# Minibinder edits against a MYND-type domain-containing protein

The target is a MYND-type domain-containing protein from Dikarya, possibly just one domain of it.

Target sequence: MTACASCAKEDVTLRCSACKHVSYCNAECQKKDWKSHKPICQLAQGKMPKFKETFVGADGHELLPDPDEWWKGLSETDSFIRLIDAYRLRVEDEYMFEGEAGGLYGGENPPVADFRRFLRLAEDRDAVPPWWNAQKRKECIQFSLTDKWANISYAVEKSDIREHYGNPFMPMNLREIGRKVHGYMPGEF

Starting binder: MTIQHFKIFISLLEEKKRELEREISDMTSRGDYSFENDMKQDPLMYVNALLRESRKRKREKERAAQ

Folding the sequences together gives this model.
Amino acid sequence: MTACASCAKEDVTLRCSACKHVSYCNAECQKKDWKSHKPICQLAQGKMPKFKETFVGADGHELLPDPDEWWKGLSETDSFIRLIDAYRLRVEDEYMFEGEAGGLYGGENPPVADFRRFLRLAEDRDAVPPWWNAQKRKECIQFSLTDKWANISYAVEKSDIREHYGNPFMPMNLREIGRKVHGYMPGEF
Amino acid sequence: MTIQHFKIFISLLEEKKRELEREISDMTSRGDYSFENDMKQDPLMYVNALLRESRKRKREKERAAQ
């Protein structure tokens, strides 16, 4: 005996054809339930659910933003910080996992030329906010030389990032920005 | 989400957690500590966070139904 997931009517027989985990009186009840059912349906199909309503951080920003629109809802300063930290984590990952001595490990201190190269790749790959331009690139670079946290002269690890943002998923978010900028994750061709 | 939705969601999340733990264990047992192994920790943390929140919300709805 199965209750309708939308209205609780008993002995209903219409199942979600994609996942078969819930049943409904009719298509109208199924449509009404979709917002609640969607994360279940996605997970049952092997997808990680986007459960945005559950995971907004204390600062009001999504804990797991869309990597293609990572800037959405961020201030200009917060967007600069994300780009700087995506760069810093990528330098660290390549050093730690691939033995590549780039950025601050490559003998340039501060590694301005390397960071500028990262930003130009981001521009070429549409990985920057829509308000971005050459002046904002210059401002971002200047910010990266003077900020206490988002400074390209200092290494960063996953634990530092989690603590700073209060977001355990921030290293994953930053790595996805780096993937968009470079076109691959560390250790890929 | 109703109590029924949460019951189903939690069960599927628990299955996904076991799958991720098995994958990491398999990689570790063959000595694979690569970037790929490190990256799987993040989805596992996400699943654990979803479980914690889902169990919390389910309890809240159960109390409200009393």

All structures are computed, and each reported effect rests on a prediction about the interface, not on a measurement.

## I8→F and F9→M

In the binder's first helix, I8 touches target H21, and F9 lies against target P39, I40, L43 and P49. Predicted binding strength for this variant seems lower than for the incumbent, the best design so far, so the starting sequence stays. The variant cannot be placed reliably. Flexible methionine may fill this hydrophobic patch less well than a ring, though either edit could be responsible.

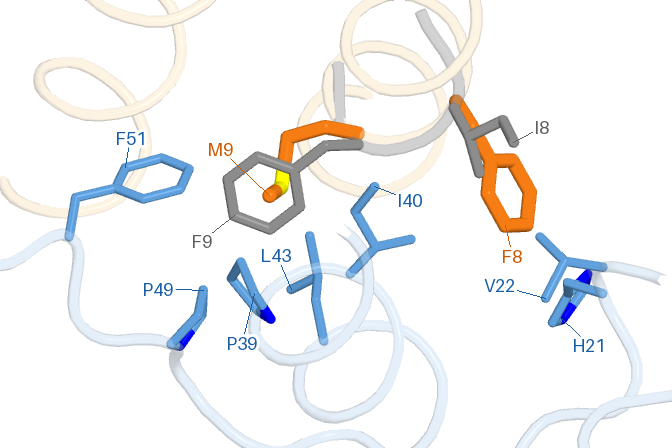
I8→F and F9→M near target H21, P39, I40, L43 and P49, with old side chains gray, new ones orange and target residues blue. These views use one predicted model apiece and draw its polar contacts as dashes; some don't hold up in repeat predictions, and the text doesn't count them.

## T2→I and F9→Y

Binder T2, in the N-terminal loop, only grazes target A5, while F9 occupies the patch around target I40. Next to the incumbent, this variant is predicted to bind worse, and it is dropped. Its position on the target is uncertain. Tyrosine's hydroxyl could be costly among nonpolar side chains.

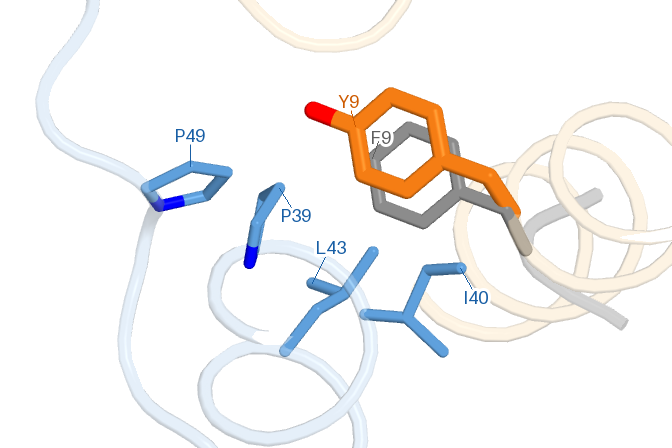
F9→Y beside target P39, I40, L43 and P49.

## M1→F and L13→P

Binder M1 rests against target S36, I40 and F51, and L13, in the first helix, meets target L43. The modelled binder is likely far looser than the incumbent, which stays. No dependable pose emerges. Proline lacks the backbone NH that a helix needs, so a distorted helix is a plausible cause.

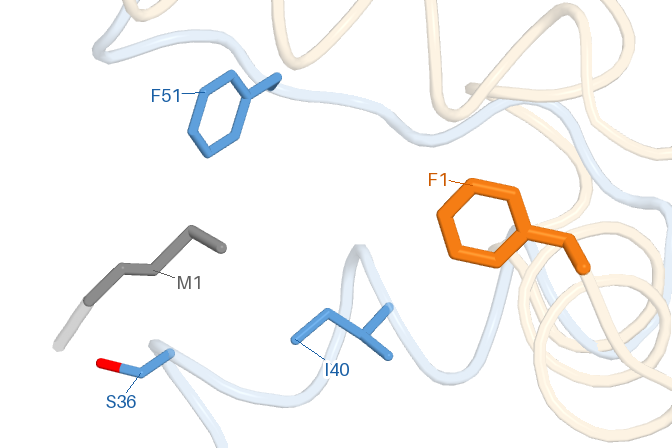
M1→F, laid onto the earlier design's pose, beside target S36, I40 and F51.

## F9→Q and L13→F

Binder F9 and L13 sit a helical turn apart, and both touch target L43. Predicted binding for this variant seems far weaker than for the incumbent, and neither edit is kept. The pose is again unresolved. Glutamine brings a polar amide to a greasy surface, and a ring at binder position 13 may be too bulky.

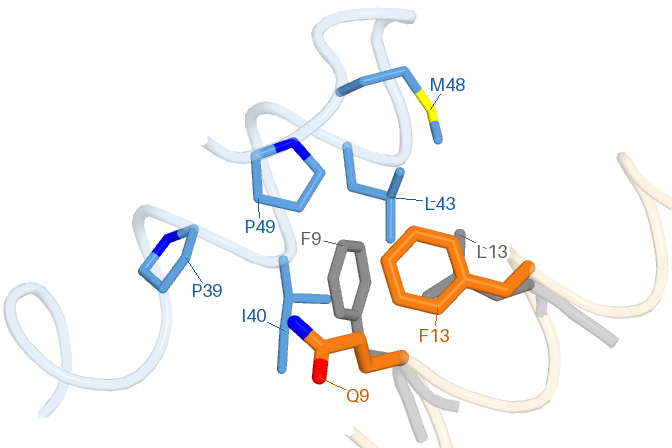
F9→Q and L13→F with target P39, I40, L43, M48 and P49.

## L12→M and V47→A

Binder L12 contacts target H21, L43 and A44, while V47, in the second helix, touches target M48. Against the incumbent, this variant is expected to bind worse and is set aside. M12 keeps leucine's partners and adds target I40, but A47 hardly reaches target M48. Losing that nonpolar cover may outweigh the gain, although methionine's flexibility could also carry a cost.

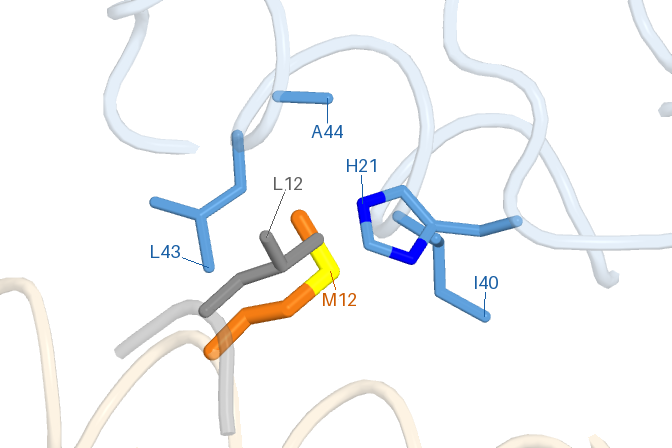
L12→M among target H21, I40, L43 and A44.

## L50→M and E53→K

In the binder's second helix, L50 lies against target F51 and F55, and E53 against target T54 and F55. The prediction puts this variant roughly on par with the incumbent, which remains. M50 trades target F51 for P49, and K53 retains only target T54. Methionine preserves the nonpolar character of position 50, and the charge at binder position 53 may matter little.

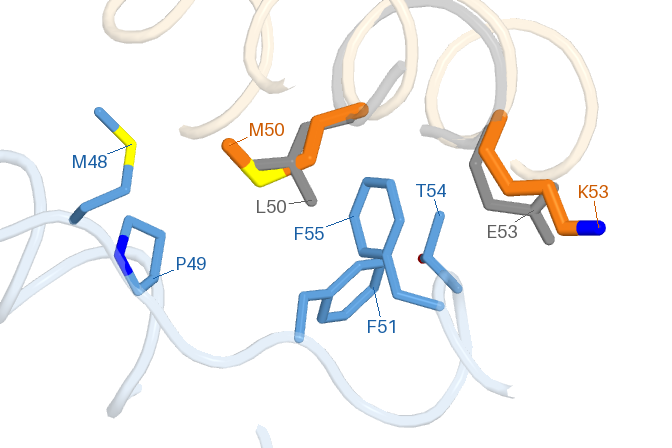
L50→M and E53→K near target P49, F51, T54 and F55.

## M1→Q and D42→T

Binder M1 covers target S36, I40 and F51. D42, in the second helix, forms a salt bridge with target R162 and touches target M172. Computed binding strength seems about level with the incumbent, and the edits are not adopted. Q1 keeps only target S36, and T42 only target M172. Binder I8 gains target I40, perhaps offsetting the losses, but the salt bridge appears dispensable here.

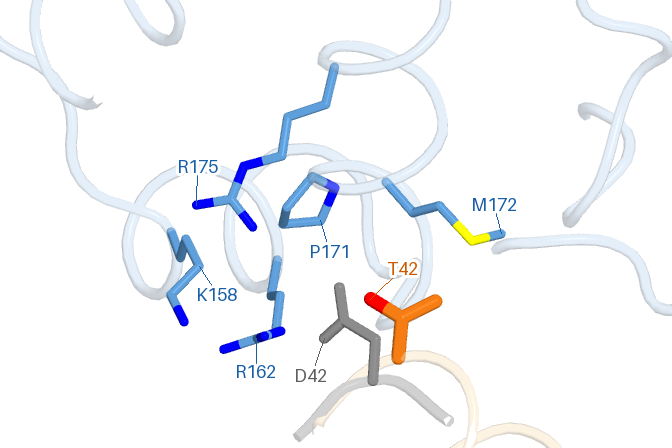
D42→T near target K158, R162, M172 and R175.

## Y33→F and L50→K

Binder Y33, in the loop between the helices, brushes target F97, and L50 contacts target F51 and F55. Compared with the incumbent, this variant is predicted to bind worse and is discarded. F33 stays as marginal as tyrosine. K50 merely skims target F51 and E53, and binder Y46 shifts from target F169 to P49. Lysine's charge probably suits this aromatic surface less than leucine or methionine does.

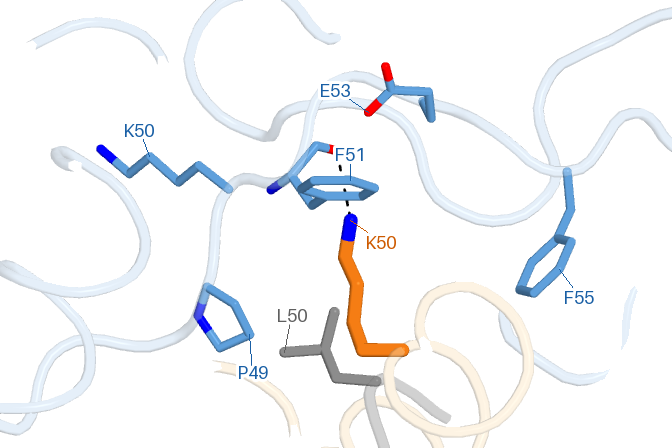
L50→K near target P49, F51, E53 and F55.

## L13→H and D42→L

Binder L13 touches target L43, while D42 pairs with target R162 beside M172. This binder is modelled as much looser than the incumbent, so both edits go. It has no trustworthy placement. Histidine is a polar replacement at a hydrophobic contact, and leucine puts a nonpolar group near basic target residues. Either could hurt.

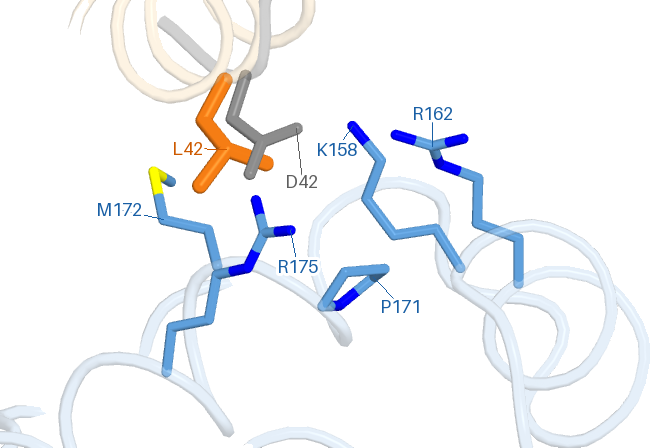
D42→L, laid onto the earlier design's pose, near target K158, R162, M172 and R175.

## F9→Y and L12→M

Binder F9 and L12 cover neighboring target surface, spanning H21, P39, I40, L43, A44 and P49. Predicted binding strength seems lower than for the incumbent, which holds. Y9 keeps phenylalanine's partners and M12 adds target I40, while binder K16 loses target L43. These small shifts do not clearly explain the decline.

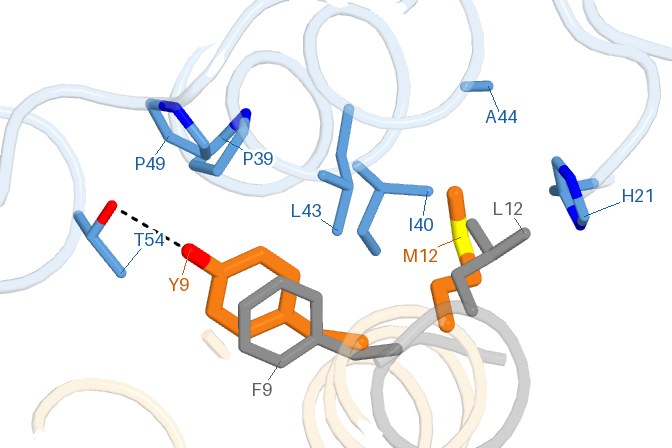
F9→Y and L12→M with target H21, P39, I40, L43, A44 and P49.

## D42→N and R57→H

Binder D42 bridges to target R162 and touches M172. R57, farther along the second helix, meets target T54. Next to the incumbent, this variant is predicted to bind better, and it becomes the new incumbent. N42 keeps target M172 without the salt bridge, and H57 moves to target F55. Elsewhere, binder M1 gains a backbone hydrogen bond to target S36, I8 reaches target I40, and F9 reaches target T54. The benefit may come from this resettling, and neither edit can be credited alone.

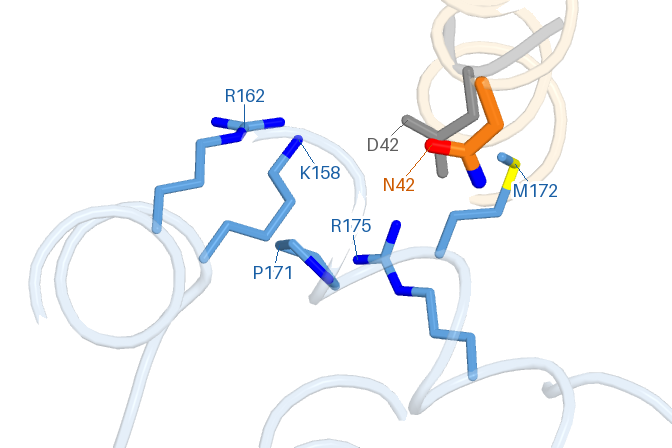
D42→N near target K158, R162, M172 and R175.

## L12→F and F35→S

Binder L12 meets target H21, L43 and A44. F35, early in the second helix, nestles among target D93, F97, R175, M185 and P186. The computed binder is likely far looser than the incumbent and is not kept. F12 adds target I40, while binder I8 loses target H21. S35 touches target F97 and hydrogen bonds to the backbone of P186, but gives up the ring's other partners. A hydrogen bond probably cannot replace so much packing.

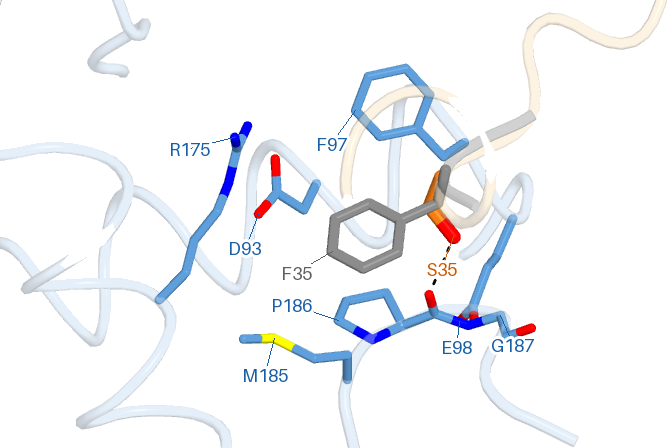
F35→S among target D93, F97, R175, M185 and P186.

## F9→Y and Y46→Q

Binder F9 now touches target T54 as well as its original patch. Y46, in the second helix, contacts target M48, F51 and L64 and hydrogen bonds to the backbone of target P49 and F51. Predicted binding seems weaker than for the incumbent, which stays. Y9 loses target T54, and Q46 touches only target F169. Glutamine apparently reproduces neither tyrosine's packing nor its backbone bonds, though Y9 may share the blame.

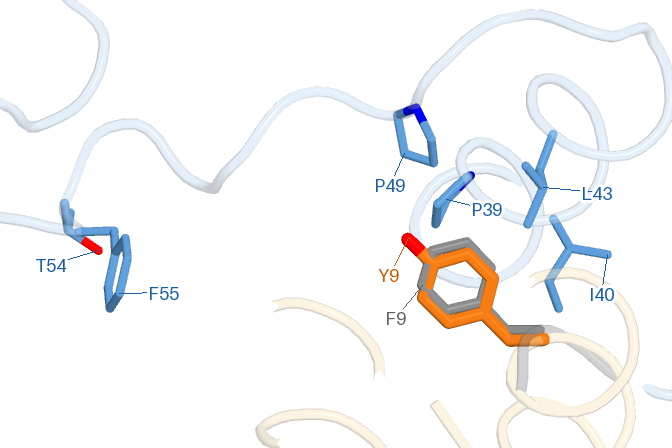
F9→Y near target P39, I40, L43, P49 and T54.

## M1→N and Y46→Q

Binder M1 lies on target S36 and I40, with a backbone bond to S36, and Y46 holds the target loop around P49. Relative to the incumbent, this variant is expected to bind far worse and is dropped. N1 only brushes target A5 and S6, and Q46 keeps just target L64. Loosening both binder helices together could account for the size of the loss.

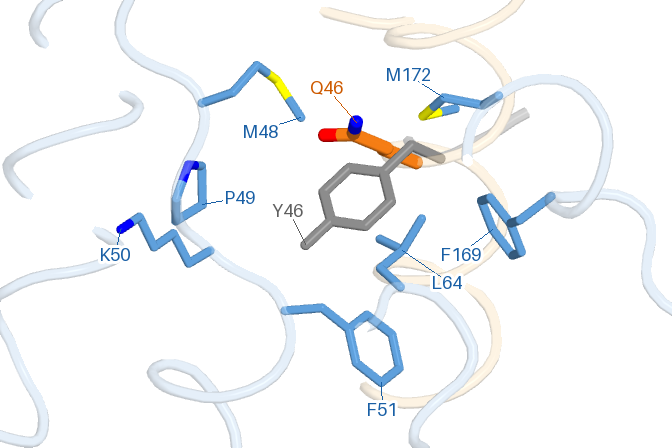
Y46→Q near target M48, P49, F51, L64 and F169.

## N42→D and P43→N

Binder N42 touches target M172, and its neighbor P43 has no consistent target partner. The modelled binder is likely tighter than the incumbent, and both edits carry forward. The restored D42 forms salt bridges with target K158, R162 and R175, while N43 lightly meets target M48 and M172. Binder M1, F6 and F9 gain target F51, as Y46 loses it. Removing proline may let the helix aim aspartate better at the basic cluster, which could explain why this charge seemed unnecessary earlier.

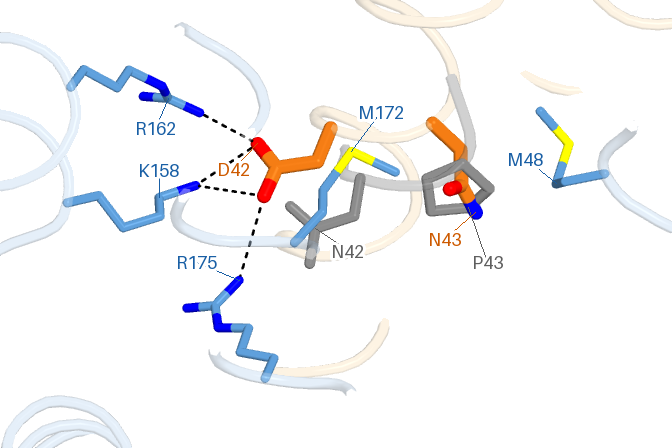
N42→D and P43→N with target M48, K158, R162, M172 and R175.

## A49→F and H57→R

In the incumbent's second helix, A49 touches target F55 and F169, and H57 now lies by target T54. Predicted binding strength seems higher than for the incumbent, and this variant takes its place. F49 keeps alanine's partners and reaches target L63, probably filling spare hydrophobic space. The restored R57 contacts target F55 and forms a salt bridge with target E53. Binder N43 also settles against target M48. Either edit could supply the gain.

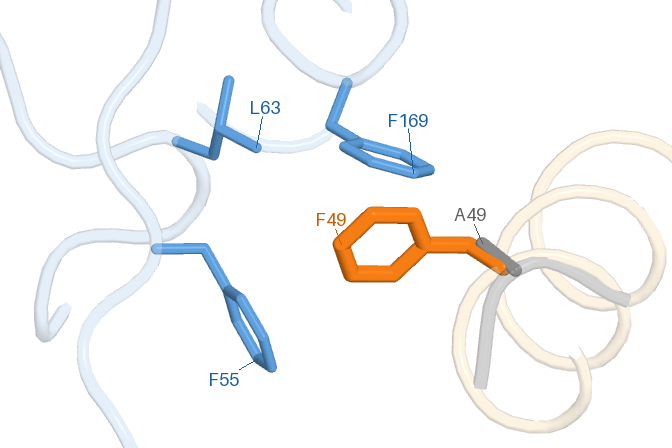
A49→F beside target F55, L63 and F169.

## I8→L and L12→F

Binder I8 touches target H21, and L12 touches target H21, L43 and A44. This variant is predicted to bind about as well as the incumbent, which is retained. L8 switches to target I40, and F12 adds I40 to its existing partners. The site seems to accept a ring, suggesting that F35→S drove the earlier loss with L12→F.

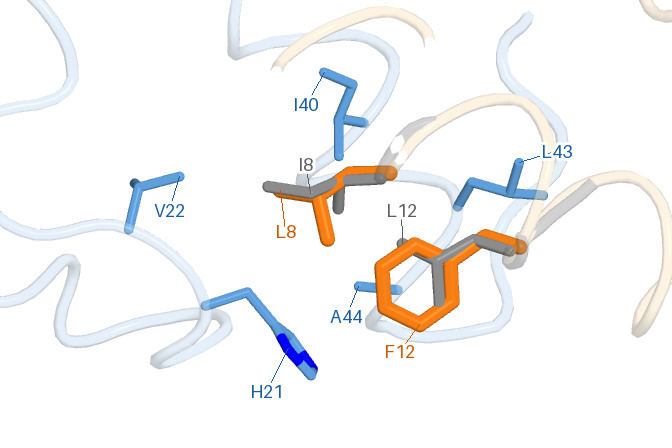
I8→L and L12→F near target H21, I40, L43 and A44.

## The final design

The best design overall is the A49→F, H57→R variant, predicted to bind far better than the start, with a confidently modelled interface. Because binder positions 42 and 57 revert, its only net edits are P43→N and A49→F.

Final binder: MTIQHFKIFISLLEEKKRELEREISDMTSRGDYSFENDMKQDNLMYVNFLLRESRKRKREKERAAQ

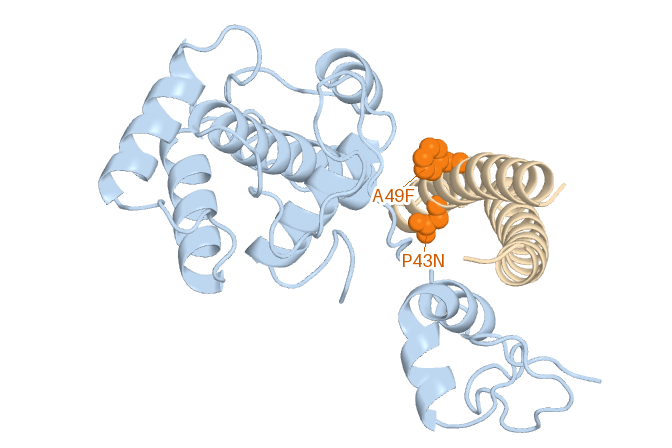
The final complex, with the target pale blue, the binder pale orange and side chains that differ from the start as orange spheres.

## What this target wants from a binder

The predictions favor a hydrophobic first helix, with binder F9, L12 and L13 covering the surface around target L43. Every variant replacing F9 or L13 fares worse, although edits always come in pairs, so individual effects remain inferences.

On the second helix, they favor aromatic side chains: F35 by target F97 and M185, Y46 bonded to the backbone of target P49, and F49 against target F55, L63 and F169. Binder D38 and D42 complement target K158 and R175, with D42 also reaching R162, and binder R57 pairs with target E53. Neither D42 nor R57 appears essential, since one improved variant lacks both.

The predictions argue against proline at binder position 13 and probably 43, polar replacements for the rings at 9, 35 and 46, leucine at 42, and lysine at 50.